The target is a coil-containing protein, or possibly one domain of it, from an unclassified member of the Caudoviricetes. Its site is a largely nonpolar helix face with flanking loops, and the binder is a 77-residue minibinder.

Target sequence: MTKHRHYDLIVAKAANMDLVVFIKLGDQWQVTGCHDNQVINIASHYDYFLCLHQHKEACLHWLKGGEIECLEGGTWLPFRRSHEWKKEAAVMNPTTKIRIKPKKEKRWIAYNRTTGSTYGTFDTKEVCEGYHPEHQHIEIEAEV

Starting binder sequence: MSELVNELIEAFKSLEEISPEEVEQRMREILEKYGISEENAESVIFIFYAISEDEEPLETNASWARQAFEEILKGEQ

The two are predicted to dock like this:
């Protein structure tokens, strides 16, 4: 006897009705409309994903193609998994720590080789050069 | 446990004759009769709706529903 494609997902949701359910419609993931206390069919021909409510924002960002990170051994590492849901997924574990990857932007500083002083940051090399034409202009990467 | 689940599956199979909303009402009456917690009752109703519109034959869907009901309700009786 074949098992319903989403059997494990259905049982997991039934066991914890606070889980967030995502559905893929076309090429886009969205939160399914379980919010009005209506019971929603889990159809075999759709793709679904579940996560704990605490992981909702990061999980949705990731499902939409965004980058998220998972904390492992004190270090934030890229979260690289398929979008196929499994009951052992990290987002089903309340101790998992995930976050949306912080944005990094290119910035510019001016460096005075004589004094060792730094000035900045500036959005562009041209702005940096405008304020400090006589200094060294260095591109840096900064979290924003 | 087996009597409760048997009654729920009997109600599930009545989908051949009555609407899903009527089946839900019958299941809620059965769950109340056996003193099932509100939390577990909502879980049972979720399983019913999640499985009942699958394209498989009613007996196949009922078999999956039985397995899921047993799994969810094993602590009740």
């Amino acid at each position: 006897m074949t098992k319903h494609r989403h059997y494990d997902l259905i049982v997991a949701k039934a066991a914890n009705m606070d889980l967030v359910v995502f559905i893929k419609l076309g090429d886009q993931w969205q939160v399914t409309g379980c919010h009005d206390n209506q019971v929603i069919n889990i159809a075999s021909h759709y793709d679904y994903f579940l996560c704990l409510h605490q992981h909702k924002e990061a999980c949705l960002h990731w499902l939409k193609g965004g980058e998220i990170e998972c904390l492992e051994g004190g270090t934030w590492l890229p979260f690289r998994r398929s979008h196929e849901w499994k009951k052992e997924a990290a987002v089903m574990n309340p101790t998992t720590k995930i976050r949306i990857k912080p944005k990094k932007e290119k910035r510019w500083i001016a460096y005075n080789r004589t004094t060792g002083s730094t000035y900045g940051t500036f959005d562009t090399k041209e702005v940096c050069e405008g304020y400090h034409p006589e200094h060294q202009h260095i591109e840096i990467e900064a979290e924003v | 446990m087996s009597e409760l689940v048997n009654e729920l599956i009997e109600a599930f199979k009545s989908l051949e004759e009555i609407s899903p909303e009527e089946v839900e009402q019958r299941m809620r009456e059965i769950l109340e009769k056996y003193g099932i917690s509100e939390e577990n009752a909502e879980s049972v109703i979720f399983i019913f709706y999640a499985i009942s519109e699958d394209e498989e034959p009613l007996e196949t869907n009922a078999s999956w529903a039985r397995q899921a009901f047993e799994e969810i309700l094993k602590g009740e009786q």

The binder's third and fourth helices lie against the target helix around Tyr7, Ile10, Val11 and Ala14, and reach the adjacent loops. All structures and outcomes here come from computation rather than experiment. Each mutant is made from and compared with the template, the best binder so far.

With leucine in place of Ile47, in the third helix, the mutant ranks lower than the starting template. Leucine keeps the contact with target Ala14 and adds Ile10, but binder Glu71 loses its hydrogen bond to target Tyr7. The different branching may shift how the helices sit.

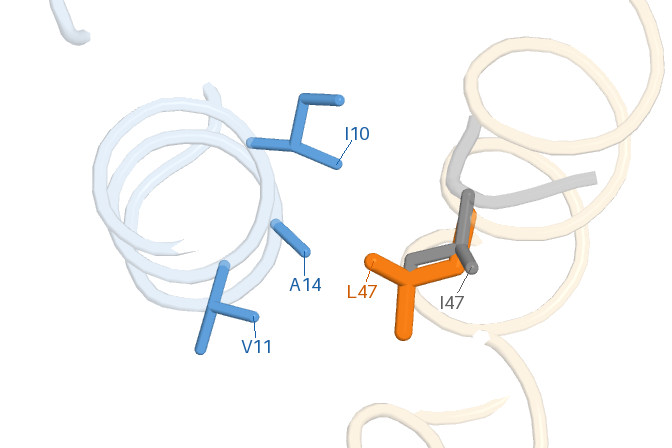
Leucine (orange) in place of Ile47 (gray), with target Ile10, Val11 and Ala14 in blue. Only one of the repeated predictions is pictured each time, with dashes for its possible hydrogen bonds; some don't hold up in repeat predictions, and the text doesn't count them.

Glutamate in place of Ala68, in the fourth helix, ranks far lower. Alanine rests on target Tyr7 and hydrogen-bonds to it through the backbone, whereas the mutant cannot be placed reliably. Burying a charge beside this nonpolar surface is probably costly.

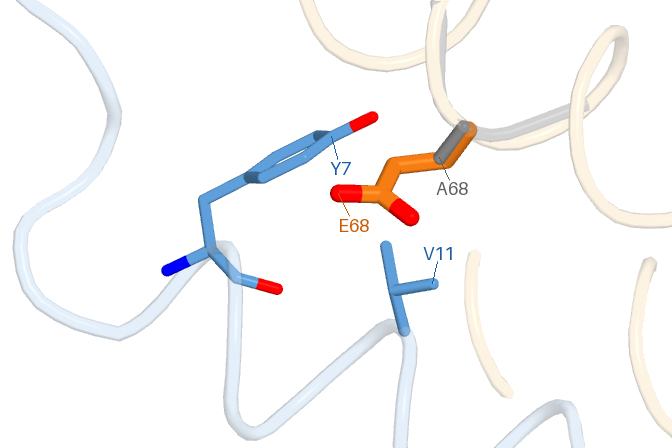
Glutamate in place of Ala68, overlaid on the template's pose, near target Tyr7 and Val11.

A mutant with glutamate in place of Asp54, glutamate in place of Gln67 and glutamine in place of Glu71 underperforms in silico. Loop residue 54 keeps its hydrogen bonds to target His4 and Ser44. In the fourth helix, Glu67 gains a salt bridge to target Lys3, while residue 71 loses contact with target Val11. The contacts do not clearly explain the decline.

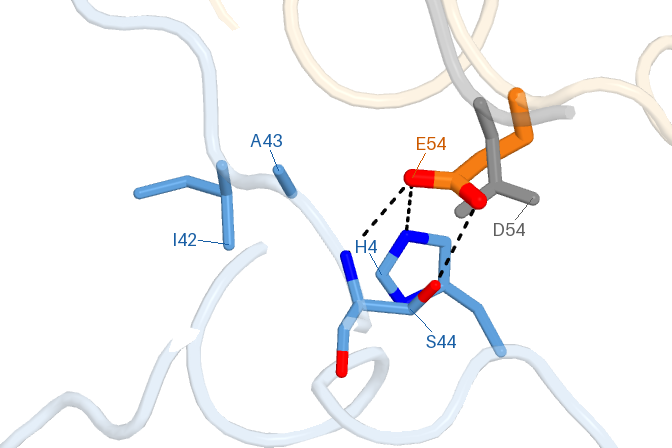
Glutamate in place of Asp54, with target His4, Ile42, Ala43 and Ser44.

Combining threonine in place of Ile47, leucine in place of Trp64 and glutamate in place of Gln67 ranks much lower. No dependable complex is predicted. In the template, Trp64 of the fourth helix covers target Thr2, Lys3 and His4, so losing its broad ring may contribute, as may the added polarity beside target Ala14.

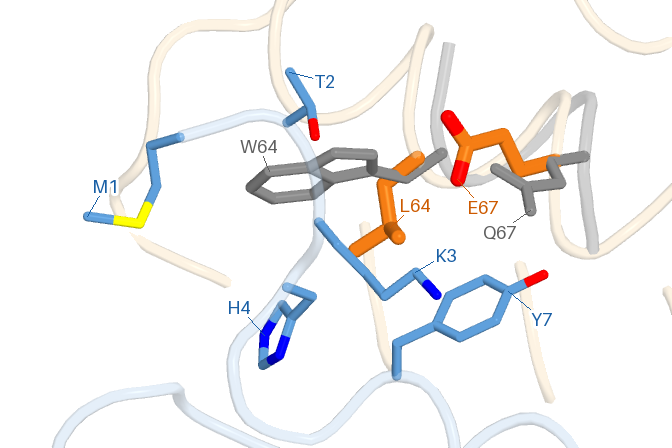
Leucine in place of Trp64 and glutamate in place of Gln67, with target Met1 through His4 and Tyr7.

Methionine in place of Ala68 outperforms the template in silico and is carried forward. Where alanine reaches only target Tyr7, methionine lies against His4, Tyr7, Ile10 and Val11. Its flexible, nonpolar chain appears to fill space that alanine leaves empty and that charged glutamate suits poorly.

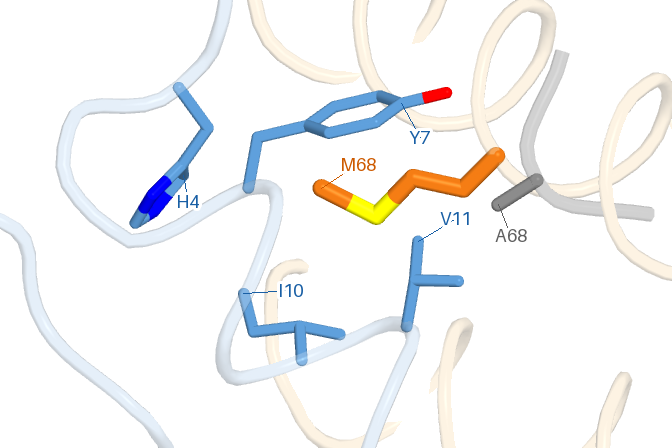
Methionine in place of Ala68, with target His4, Tyr7, Ile10 and Val11.

Aspartate in place of Phe46, valine in place of Tyr49 and tyrosine in place of Trp64 together rank far lower than the Met68 template. The mutant's position on the target is uncertain. In the template's third helix, Phe46 spans target Ile10, Lys13, Ala14 and Met17, a mostly nonpolar patch that a short carboxylate would probably cover badly, though that edit is not isolated.

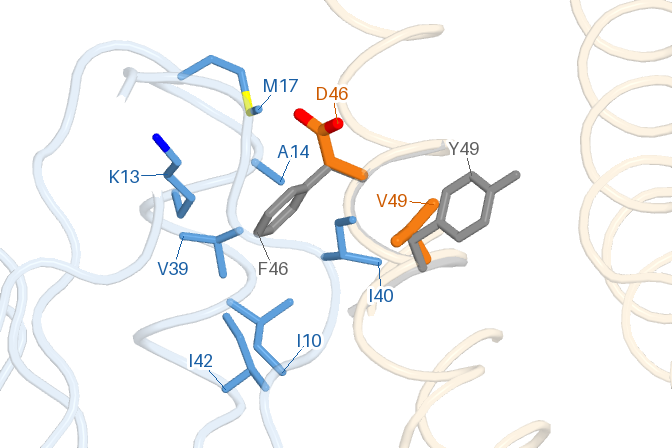
Aspartate in place of Phe46 and valine in place of Tyr49, overlaid on the template's pose, near target Ile10, Ala14, Met17 and Val39.

With valine in place of Glu39, leucine in place of Tyr49 and methionine in place of Asp54, the binder ranks lower. Residue 39 is peripheral, and Leu49 meets target Val39. Met54 touches target His4 but gives up aspartate's hydrogen bonds to His4 and Ser44, while binder Ala50 loses its bonds to target Asn41 and Ile42. Poorer pairing with this target loop may explain the result.

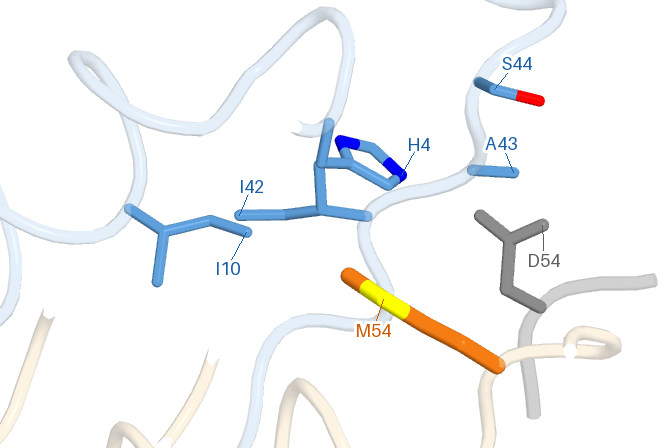
Methionine in place of Asp54, with target His4, Ile42 and Ser44.

Glutamine in place of Glu42, in the third helix, leaves the ranking essentially unchanged and is not kept. Glutamate has no consistent target contact, and glutamine only grazes target Met17 and Asn37, so removing this charge seems to matter little.

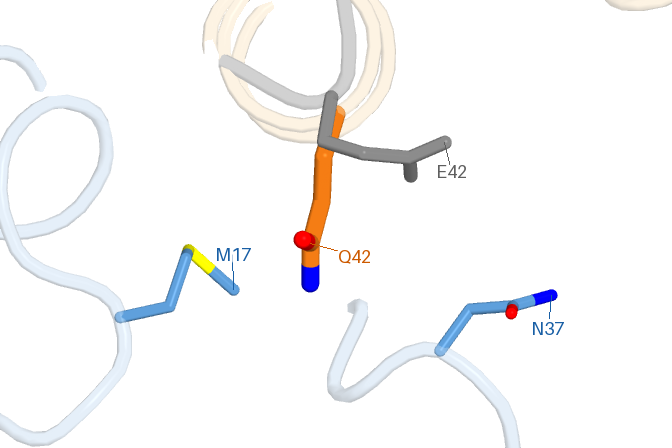
Glutamine in place of Glu42, with target Met17 and Asn37.

Glutamine in place of Glu42, now joined by asparagine in place of Glu53 and tyrosine in place of Trp64, ranks higher, and all three edits enter the template. Gln42 rests on target Met17 and hydrogen-bonds to Asn37. Tyr64 adds target Thr2 to the Lys3 and His4 contacts of the preceding template, while loop residue Asn53 stays marginal. Nearby, binder Glu55 engages target Ala43 and Ser44 as binder Asp54 releases the latter. Since Gln42 alone is neutral, the gain presumably needs one or both of the other edits.

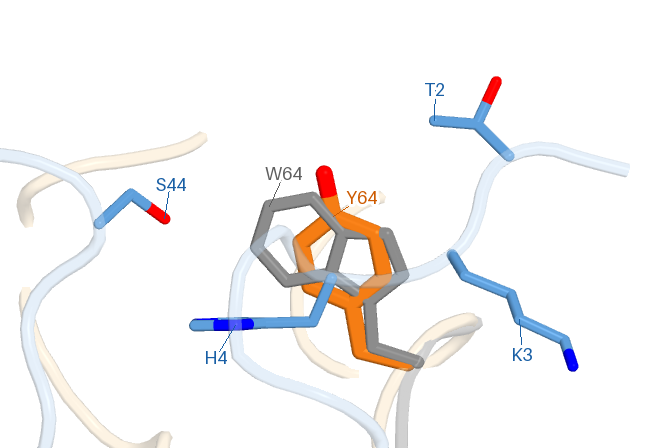
Tyrosine in place of Trp64, with target Thr2, Lys3, His4 and Ser44.

Leucine in place of Gln42 ranks about level with this template, which is retained. Contact with target Met17 persists while the hydrogen bond to target Asn37 disappears, suggesting that this bond is dispensable.

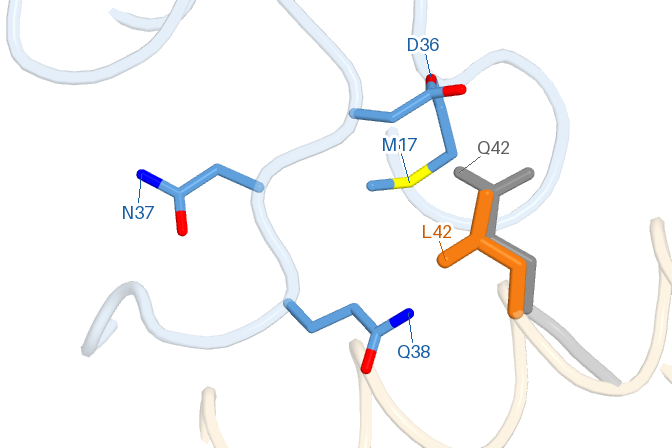
Leucine in place of Gln42, with target Met17, Asp36, Asn37 and Gln38.

The mutant carrying tyrosine in place of Gln42, glutamine in place of Phe46 and leucine in place of Glu55 underperforms in silico by a wide margin. Tyr42 still meets target Met17. Gln46 bonds to the backbone of target Gln38 but lacks phenylalanine's contacts with Ile10, Lys13 and Ile40. In the binder loop, Leu55 forfeits the hydrogen bonds to target Ser44 and His45. Both the nonpolar and the polar losses may contribute.

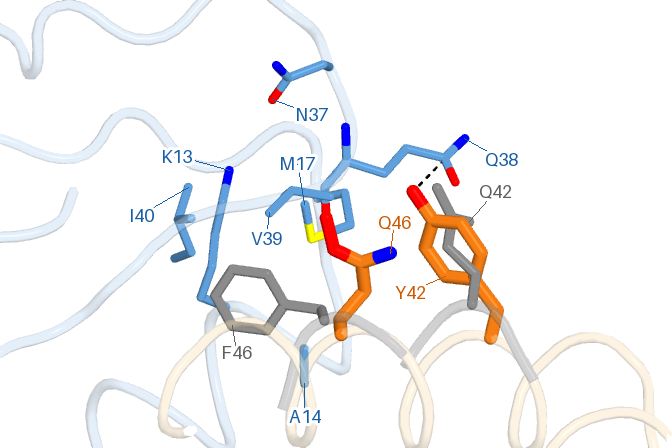
Glutamine in place of Phe46 and tyrosine in place of Gln42, with target Lys13, Ala14, Met17, Gln38 and Ile40.

Threonine in place of Ser43, leucine in place of Tyr49 and leucine in place of Tyr64 together rank far lower. The modelled arrangement is unreliable. In the template, Ser43 of the third helix bonds to the backbone of target Ala14, and the tyrosines cover target Val39 and the N-terminal segment. Crowding by threonine's methyl group and loss of the rings are both possible causes.

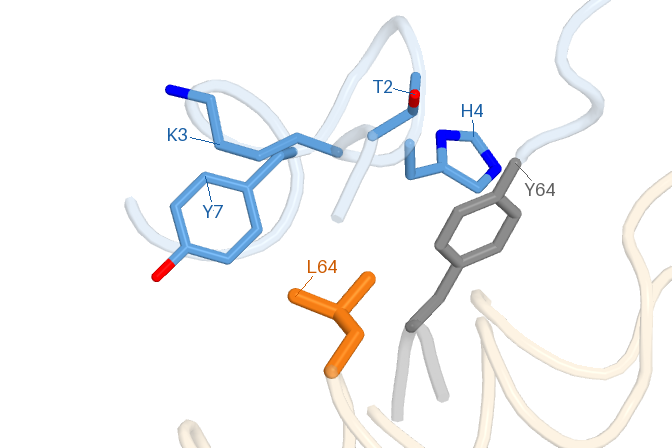
Leucine in place of Tyr64, with target Thr2, Lys3, His4 and Tyr7.

Alanine in place of Phe46 underperforms in silico. It still touches target Ala14 and Met17 but cannot reach Ile10, Lys13 or Ile40. This single edit suggests that the large ring is useful because it bridges the target's helix and loop.

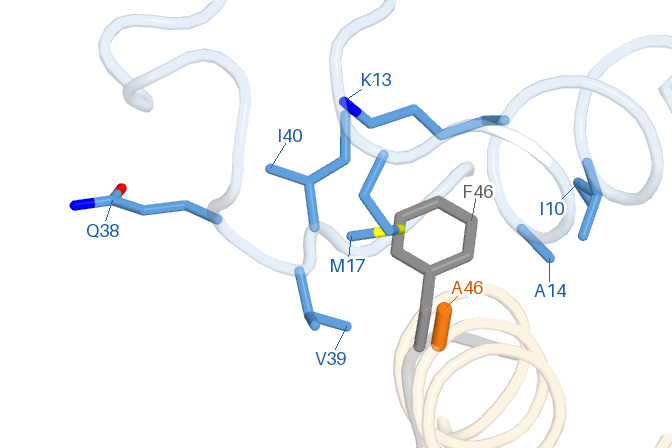
Alanine in place of Phe46, with target Ile10, Lys13, Ala14, Met17 and Ile40.

With phenylalanine in place of Ile47, glutamate in place of Ser63 and arginine in place of Gln67, the mutant ranks much lower. The prediction does not settle on a complex. A ring may be too bulky where Ile47 meets target Ala14. Alternatively, the new charges may disturb the target's N terminus, where binder Ser63 and Gln67 approach target Met1 and the glutamine bonds to the backbone of target Thr2.

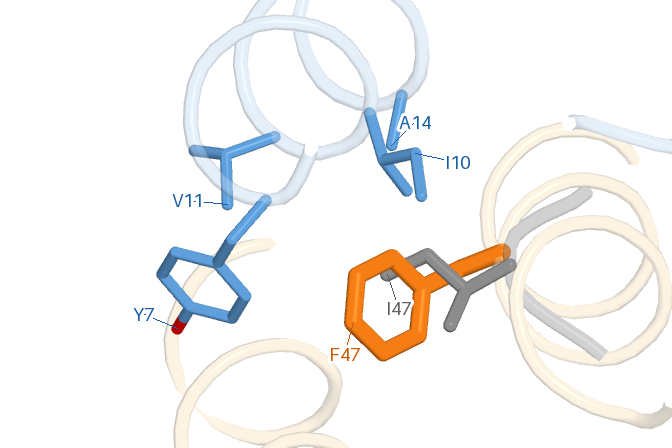
Phenylalanine in place of Ile47, with target Tyr7, Ile10, Val11 and Ala14.

Glutamine in place of Tyr49, proline in place of Ala50 and glutamate in place of Gln67 greatly underperform in silico. Pro50, in the third helix, still touches target Ile42 but lacks alanine's backbone hydrogen bonds to Ile40, Asn41 and Ile42. Proline has no amide hydrogen and distorts helices, making it a plausible cause. However, residues 49 and 67 also lose their bonds to target Asn41 and Thr2, respectively.

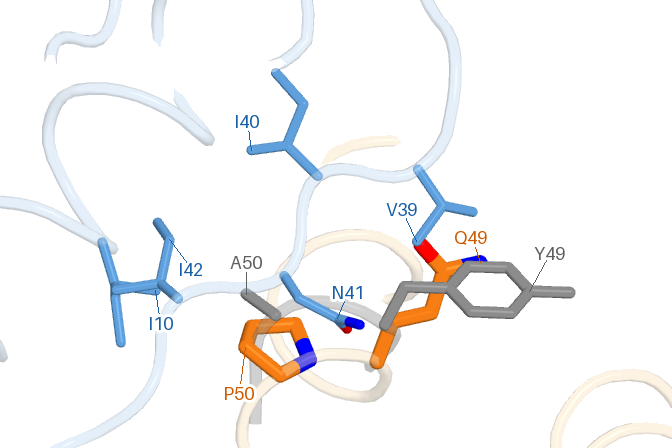
Proline in place of Ala50 and glutamine in place of Tyr49, with target Ile10 and Val39 through Ile42.

A mutant with glutamate in place of Gln42, glutamate in place of Phe46 and glutamine in place of Tyr49 ranks far lower. Its placement is too uncertain to assign contacts. Glutamate is tolerated at position 42 in earlier templates, so the likelier cause is the exchange of aromatic rings for polar groups over target Ile10, Ala14 and Val39.

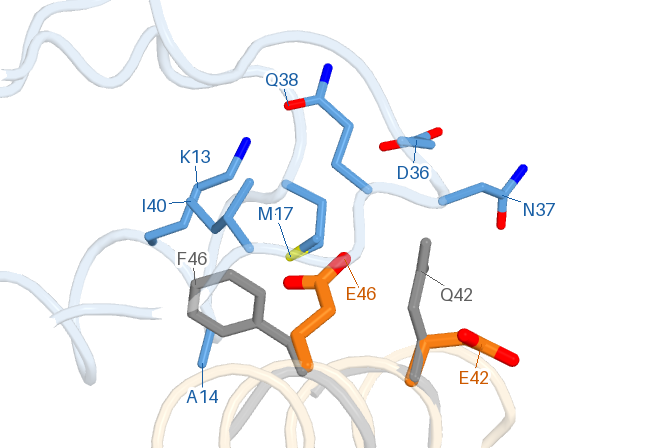
Glutamate in place of both Phe46 and Gln42, overlaid on the template's pose, near target Lys13, Ala14, Met17 and Asn37.

The best design overall has glutamine in place of Glu42, asparagine in place of Glu53, tyrosine in place of Trp64 and methionine in place of Ala68. It ranks far higher than the starting binder, and its interface is predicted with confidence.

Final binder sequence: MSELVNELIEAFKSLEEISPEEVEQRMREILEKYGISEENAQSVIFIFYAISNDEEPLETNASYARQMFEEILKGEQ

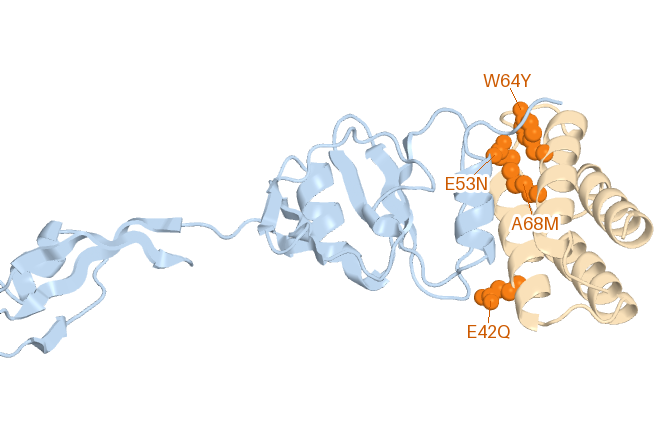
The final complex, with the target in pale blue, the binder in pale orange and the side chains that differ from the start as orange spheres.

The predictions favor a binder that covers the target helix with well-fitted nonpolar side chains. Single edits support a long, flexible methionine at binder position 68 against target His4, Tyr7, Ile10 and Val11, a phenylalanine at 46 spanning helix and loop, and isoleucine over leucine at 47. Combined edits suggest, less firmly, keeping aromatic rings at 49 and 64, serine at 43 and glutamine at 67. They also point to hydrogen bonding with the target loop from Ile40 to His45, through the backbone of binder Ala50 and polar side chains at 54 and 55. Binder position 42 accepts glutamine or leucine about equally. The predictions disfavor negative charge at 68 and a small side chain at 46, and, with less certainty, polar groups at 46, extra bulk at 47, proline at 50 and leucine at 64.